# Substitutions in a minibinder against a Psychrobacter restriction endonuclease

The target is a restriction endonuclease from Psychrobacter sp. YGAH215, possibly just one domain of it.

Target sequence: MHKWSDIKILQSYRAIKPWCQLILEKLNPNFQKGEHRGIALLFPMEILFEKYVANCLRRDIKAPWQLTTQASSKYMANDQKGLNSCFQLKPDLLISKERKNHHILDTKWKLISSNENNFSIEQDDIYQLFAYGHKYLNGCGDMMLIYPKHHQFEIPLECFYLAEELRLWAIPFCIETGRMVTSEWVERFPSLS

Starting binder: EKEEKKLIEKFLDAFGEKVEETKNKKEAKEKLKELRKALKEKGSLNEIIKMALIFFYEFFLEK

Here is the predicted structure of the unmutated complex.
């Protein structure tokens, strides 16, 4: 079985493999498989990462820009009679200026790789951001998926187009500095500098 | 805030039960002690979260 030790993303797991087995065995008695990607589900590290990114951005964002965490005002649909909204959309982070939404940011506690097919970005994350872009940004604007910086993902990817005017960026976040890696972004996204 | 502290406490408890089995057990014990101390002393919650994320990365994602 090569899955744990042979995948470049997973090579960084070698030092923690015994911890992963211990934690998974303690919390999931069906852990007999060689699949270790579930460790993040046993520890709510996704919530901690989301909180850390939000706190770091809140520290750095400046007027007139505003950061909203856990925005919850938009929905996918209305019910059959149009009286109530249904299927609520909750992006992790929303950046706005003068009551206009400019950016959706979502954090993911996963390692992606610039060397893999679709960069190891999961399709469900794209579906989620597609819905956010259309409902919060009216189908036009820039959105960011934020992943931890690591040796296979050290600089931002070129954007993906989810629609003609709707762009998605994959951004490394350096945990040590508490900053997104934003090479030449100052002029394009002044809210993130 | 209270939820984040509980999550960190669960992480520390799970790690503390089997720290003797890691190759870097001396370093892991030291880091656990630092995290528990930071959690007790009501330091910046963001710094405590940072420490936990780095610890997870170092011991779960390090080669």
């Amino acid at each position: 079985m090569h899955k744990w030790s042979d995948i470049k993303i997973l090579q960084s797991y070698r030092a923690i493999k015994p911890w992963c087995q211990l934690i998974l065995e303690k919390l999931n008695p069906n852990f007999q498989k060689g699949e270790h990607r579930g460790i993040a589900l046993l520890f709510p590290m996704e919530i901690l990462f989301e909180k850390y990114v939000a706190n770091c951005l809140r520290r750095d964002i400046k007027a007139p820009w505003q950061l909203t965490t856990q925005a919850s005002s938009k929905y996918m649909a209305n019910d059959q009679k149009g009286l109530n909204s249904c299927f609520q959309l909750k992006p992790d982070l929303l950046i706005s200026k003068e009551r206009k939404n400019h950016h959706i940011l979502d954090t993911k506690w996963k390692l992606i790789s610039s060397n893999e097919n679709n960069f190891s970005i999961e399709q469900d994350d794209i579906y989620q951001l597609f819905a956010y872009g259309h409902k919060y940004l009216n189908g036009c604007g820039d959105m960011m998926l934020i992943y931890p910086k690591h040796h296979q993902f050290e600089i931002p990817l070129e954007c993906f187009y989810l629609a003609e005017e709707l762009r998605l960026w994959a951004i490394p976040f350096c945990i040590e500095t508490g900053r997104m890696v934003t090479s030449e972004w100052v002029e394009r996204f002044p809210s993130l500098s | 805030e209270k939820e984040e502290k509980k999550l960190i406490e669960k992480f520390l408890d799970a790690f503390g039960e089997k720290v003797e089995e890691t190759k870097n057990k001396k370093e892991a014990k030291e880091k656990l002690k630092e995290l528990r101390k930071a959690l007790k002393e009501k330091g910046s919650l963001n710094e405590i979260i940072k420490m936990a994320l780095i610890f997870f990365y170092e011991f779960f994602l390090e080669k």

All structures and outcomes here are computed predictions, untested by experiment.

## Trial 1

In the binder's third helix, L53 nestles among target M45, L48, F49, Y52, W109 and I175, while F56 meets M45 and W109. What would L53I and F56E do to binding?

It would probably weaken sharply, with no reliable pose. A reshaped side chain and a new charge may both suit this hydrophobic patch poorly. The starting design remains the parent, the best so far.

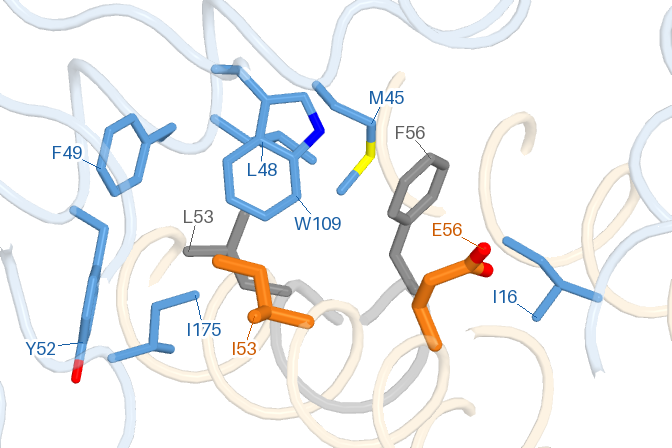
L53I and F56E near target M45, F49 and W109, with old side chains gray, new ones orange and target residues blue. Each close-up shows one of several predicted models, with close polar atoms joined by dashes; only those that persist from model to model count as bonds in the text.

## Trial 2

Binder N46, in the third helix, touches target Y52 and hydrogen-bonds to N55; F56 meets M45 and W109. Would N46M with F56H bind less well than the parent?

No, it is predicted to bind better and becomes the parent. In a shifted pose, M46 keeps both neighbors without the hydrogen bond, while H56 keeps its own and adds one to W109. A ring that can also hydrogen-bond may suit this spot, though either substitution could be responsible.

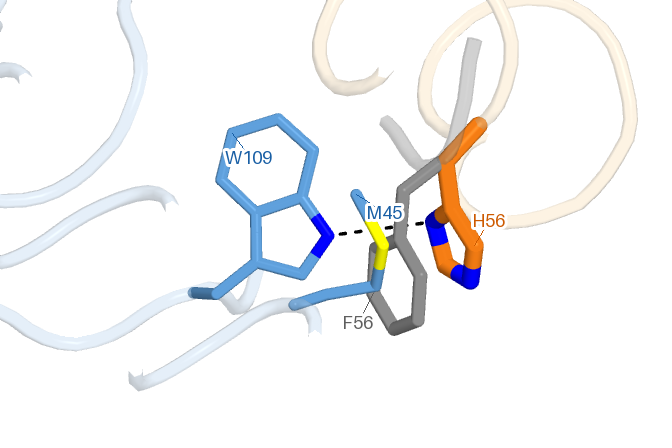
F56H beside target M45 and W109.

## Trial 3

Binder L53 fills the hydrophobic patch, and I54 rests against target I175. How should L53Y with I54Y rank?

Far below the parent in predicted binding, with no dependable placement. Two bulky tyrosines probably crowd the interface.

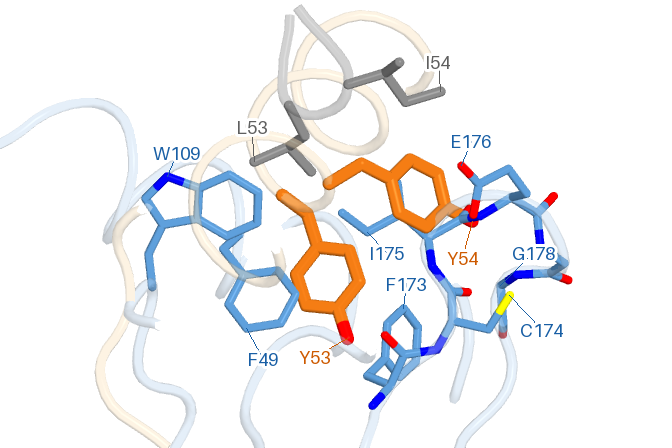
L53Y and I54Y near target F49, W109 and I175.

## Trial 4

Binder K10, in the first helix, has no steady partner, whereas L53 reaches deep into the hydrophobic patch. What if K10Y and L53A are introduced?

Binding would likely fall steeply, and no convincing pose emerges. Alanine presumably leaves a cavity, though K10Y may contribute.

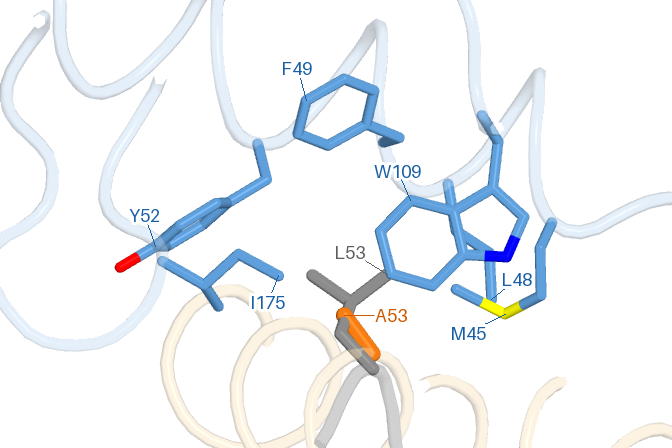
L53A among target M45, L48, F49, Y52, W109 and I175.

## Trial 5

Binder H56 touches target M45 and hydrogen-bonds to W109; L61, near the third helix's end, meets W109 and L111. Would H56L with L61S bind less well?

Yes, far less well in the prediction, which finds no trustworthy pose. Losing a ring, its hydrogen bond and a hydrophobic neighbor together may undo the hold around target W109.

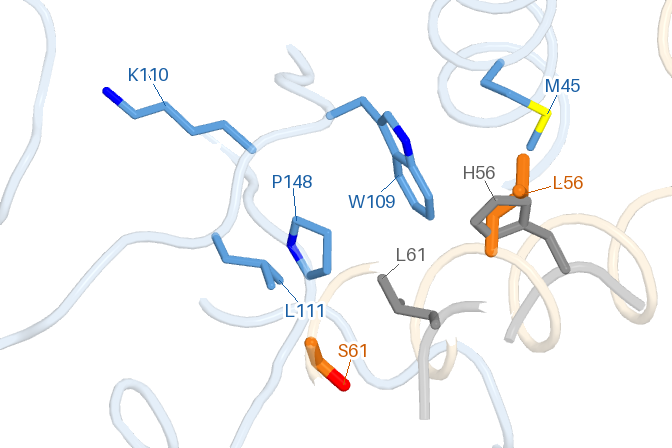
H56L and L61S near target M45, W109 and L111.

## Trial 6

In the binder's first helix, E4 forms a salt bridge with target K51, and F11 touches P44. Where should E4Q with F11Y rank?

Below the parent, by prediction. The pose moves, and Y11 reaches target L48 as well as P44, but Q4 only grazes K51. The lost charge pair may outweigh the added contact.

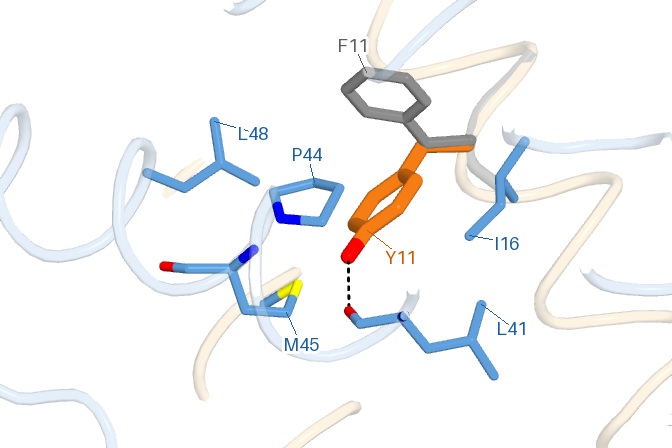
F11Y near target P44, M45 and L48.

## Trial 7

Binder E17, in the first helix, forms a salt bridge with target R37. K50, in the third, lies along Y52, I175 and E176, hydrogen-bonding to E176's backbone. What would E17L and K50E do?

Binding would probably weaken greatly, leaving no credible pose. Leucine cannot keep the salt bridge, and glutamate loses lysine's hydrogen-bond donor while possibly repelling target E176.

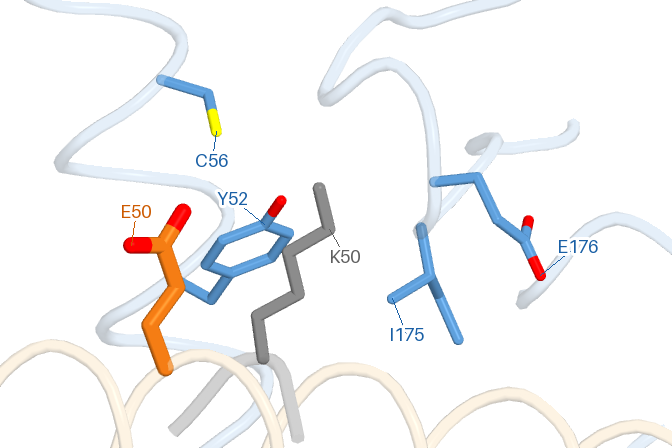
K50E near target Y52, I175 and E176.

## Trial 8

Binder K50 bonds to target E176's backbone, and L61 covers W109 and L111. Would K50W with L61V bind less well?

Yes, much less well as modelled, with no reliable pose. Rigid tryptophan probably cannot reproduce lysine's reach to the backbone, and valine offers less hydrophobic surface.

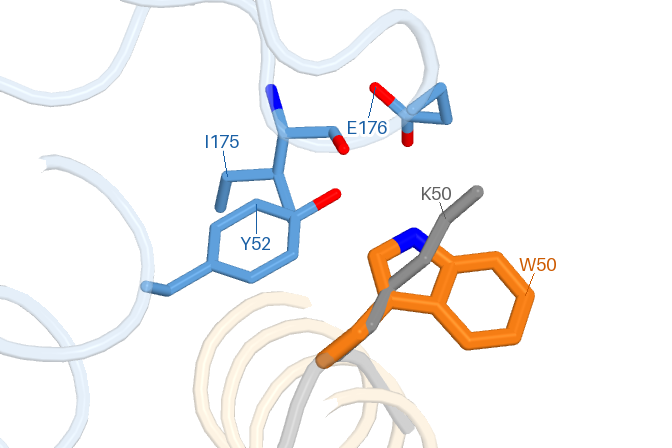
K50W beside target Y52, I175 and E176.

## Trial 9

Binder K18, in the first helix, touches target L41, while L61 meets W109 and L111. How should K18L with L61V rank?

Below the parent in predicted binding. In an altered pose, L18 still meets target L41, but V61 keeps only L111, perhaps being too short for W109. Since a pose survives with L61V here, K50W is the likelier cause of trial 8's collapse.

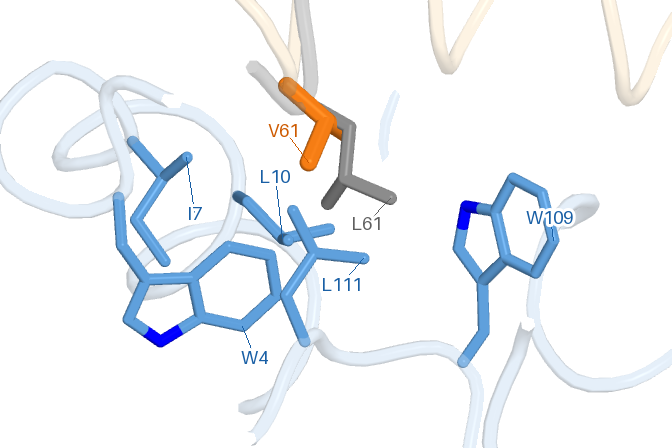
L61V near target W109 and L111.

## Trial 10

In the binder's third helix, M46 contacts target Y52 and N55, and I49 contacts L48. Suppose they become M46S and I49D. What happens?

Binding would likely drop sharply, with no settled pose. Serine offers little packing surface, and aspartate puts a charge against target L48, probably at considerable cost.

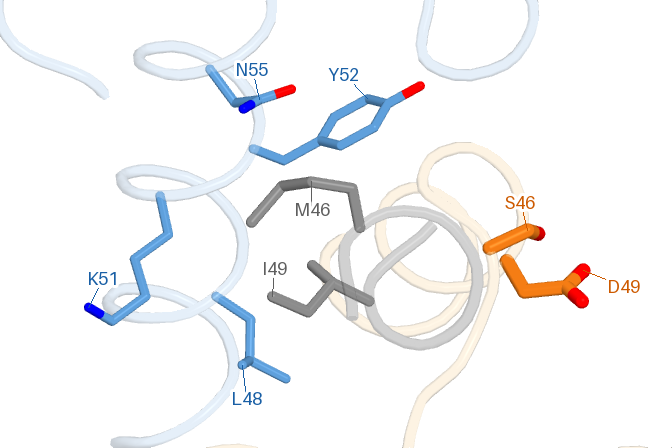
M46S and I49D near target L48, Y52 and N55.

## Trial 11

Binder K10 has no steady partner, and A52, in the third helix, just brushes target M45 and L48. Would K10L with A52I bind less well?

No, predicted binding improves, and both substitutions carry forward. The pose shifts: L10 grazes target I39, and I52 settles against M45, which binder L53 releases. Isoleucine may fill space that alanine left empty, although its effect is not isolated.

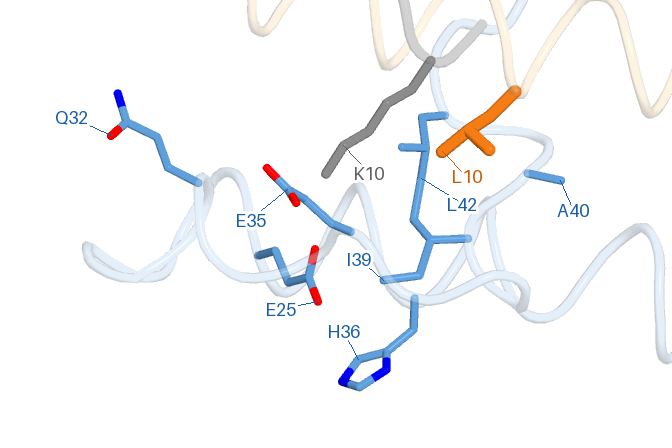
K10L near target H36, I39 and L42.

## Trial 12

Binder K6, in the first helix, makes no lasting contact; Y57, in the third, meets target W109, L111 and H150. Where should K6E with Y57P rank?

Far below the parent, with no dependable pose predicted. Proline removes the aromatic ring and probably distorts the helix, making it the main suspect.

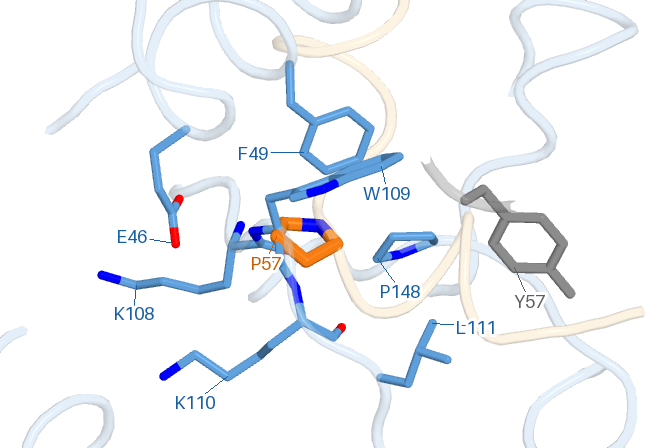
Y57P near target W109, L111 and P148.

## Trial 13

In the binder's first helix, K6 lacks a steady partner and L7 now touches target F43. What would K6R and L7I do?

Probably little at all to binding, so the parent stays. R6 remains unengaged, while I7 meets target W19, C20 and I23. Both substitutions preserve chemical character, which may explain the tolerance.

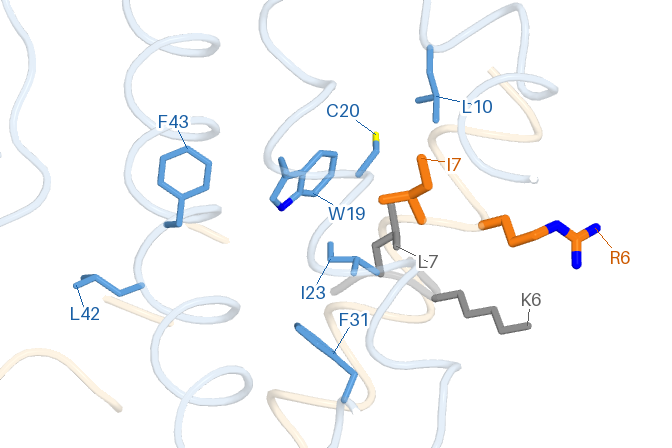
L7I and K6R near target W19, C20, I23 and F43.

## Trial 14

Binder E4 pairs with target K51, and Y57 meets W109, L111 and H150. Would E4I with Y57M bind less well?

Yes, less well, according to the prediction. I4 has no steady contact, while M57 keeps target W109 and L111 and trades H150 for P148 and I175. Losing the salt bridge, the ring or both could explain it.

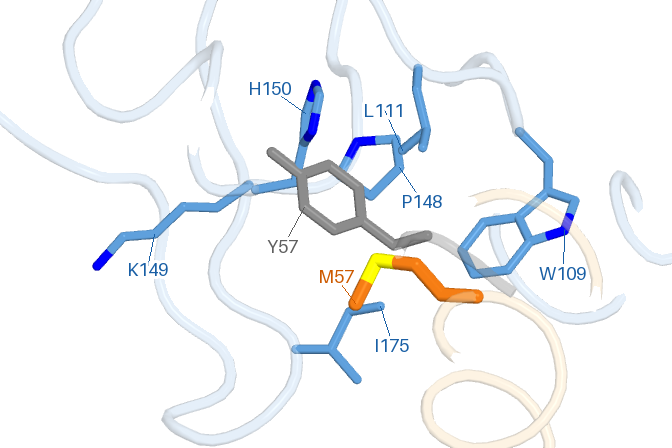
Y57M near target W109, L111, P148, H150 and I175.

## Trial 15

In the binder's first helix, F15 skims target M45, and K18 now has no steady partner. How should F15A with K18E rank?

Above the parent in predicted binding, so it takes over. A15 brushes target L41 and E18 rests against it. As the pose shifts, binder E4 gains packing with target K51, and L7 with I47 and L48. Removing a bulky ring may let the helix settle, though K18E could matter as much.

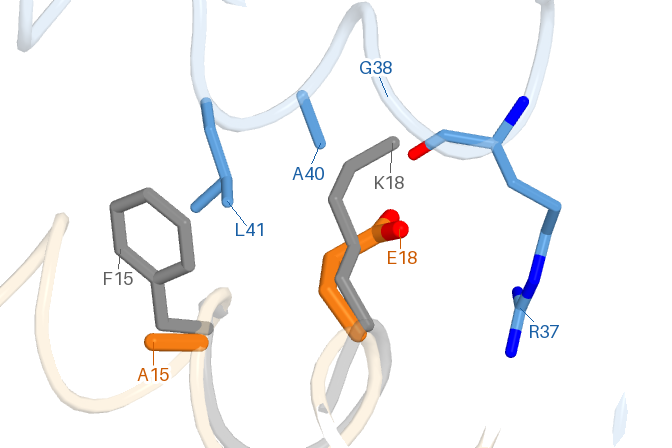
K18E and F15A near target R37 and L41.

## Trial 16

In the binder's first helix, E3 forms a salt bridge with target K51, and L7 sits among W19, P44, I47 and L48. What if E3Y and L7Y are introduced?

Binding would probably weaken greatly. Y3 finds no steady partner, and Y7 only skims target W19. The charge pair is gone, and tyrosine seems too large for leucine's niche.

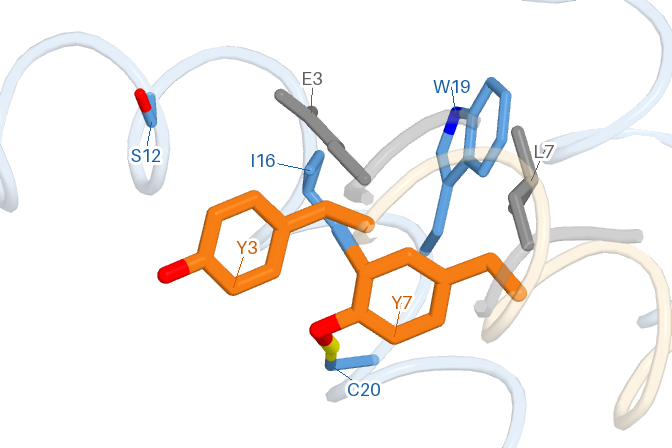
L7Y and E3Y near target I16, W19 and C20.

## Trial 17

Binder L7 occupies that same niche, and E18 touches target L41. Would L7V with E18L bind less well?

Yes, predicted binding declines. The pose moves, V7 loses steady contact, L18 merely grazes target F31, and binder L10 leaves target W19. Valine may be too short to anchor this helix.

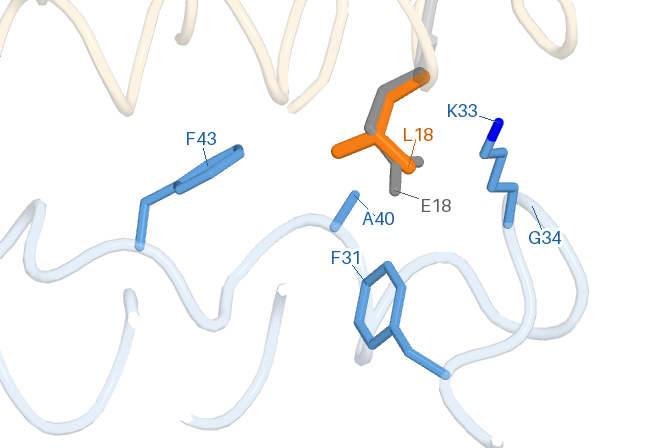
E18L near target F31, A40 and F43.

## Trial 18

Binder Y57 and L61 both contact target W109 and L111, with Y57 also reaching H150. Where should Y57M with L61A rank?

Far below the parent in computed binding. M57 meets target W109 and P148, and A61 only L111. In the shifted pose, binder L7 and F11 gain target F43 and binder M46 gains K51, but binder E4 loses its packing with K51, and L7 with I47 and L48. Thinner coverage around W109 may unsettle the whole interface.

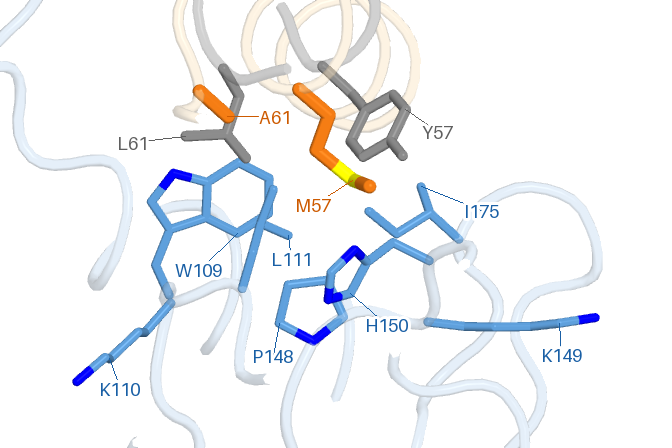
Y57M and L61A near target W109, L111, P148 and H150.

## The best design and what the target favors

The best design comes from trial 15 and carries K10L, F15A, K18E, N46M, A52I and F56H. It is predicted to bind far better than the start, with a confidently modelled interface.

Final binder: EKEEKKLIELFLDAAGEEVEETKNKKEAKEKLKELRKALKEKGSLMEIIKMILIFHYEFFLEK

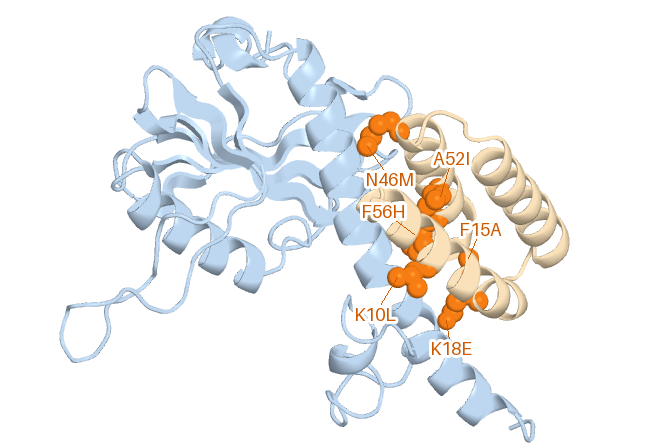
The final complex, with the target pale blue, the binder pale orange and substituted side chains as orange spheres.

The predictions favor a hydrophobic third helix: binder L53 against target L48, F49, Y52, W109 and I175, flanked by binder M46, I49, I52 and I54. Around target W109, they favor a hydrogen-bonding histidine at binder position 56, tyrosine at 57 and leucine at 61. Binder K50 supplies a flexible donor for target E176's backbone.

In the first helix, they favor glutamates at binder positions 3 and 4 facing target K51, a leucine-sized side chain at 7, and L10 against target W19. Binder F11 and E18 meet target L41, with a small residue at binder position 15.

Because substitutions came in pairs, these preferences remain inferences. The predictions argue against resizing binder L53 or L7, shrinking L61, replacing K50, removing the charge pairs with target K51, burying acids in the hydrophobic patch, or putting proline in the third helix.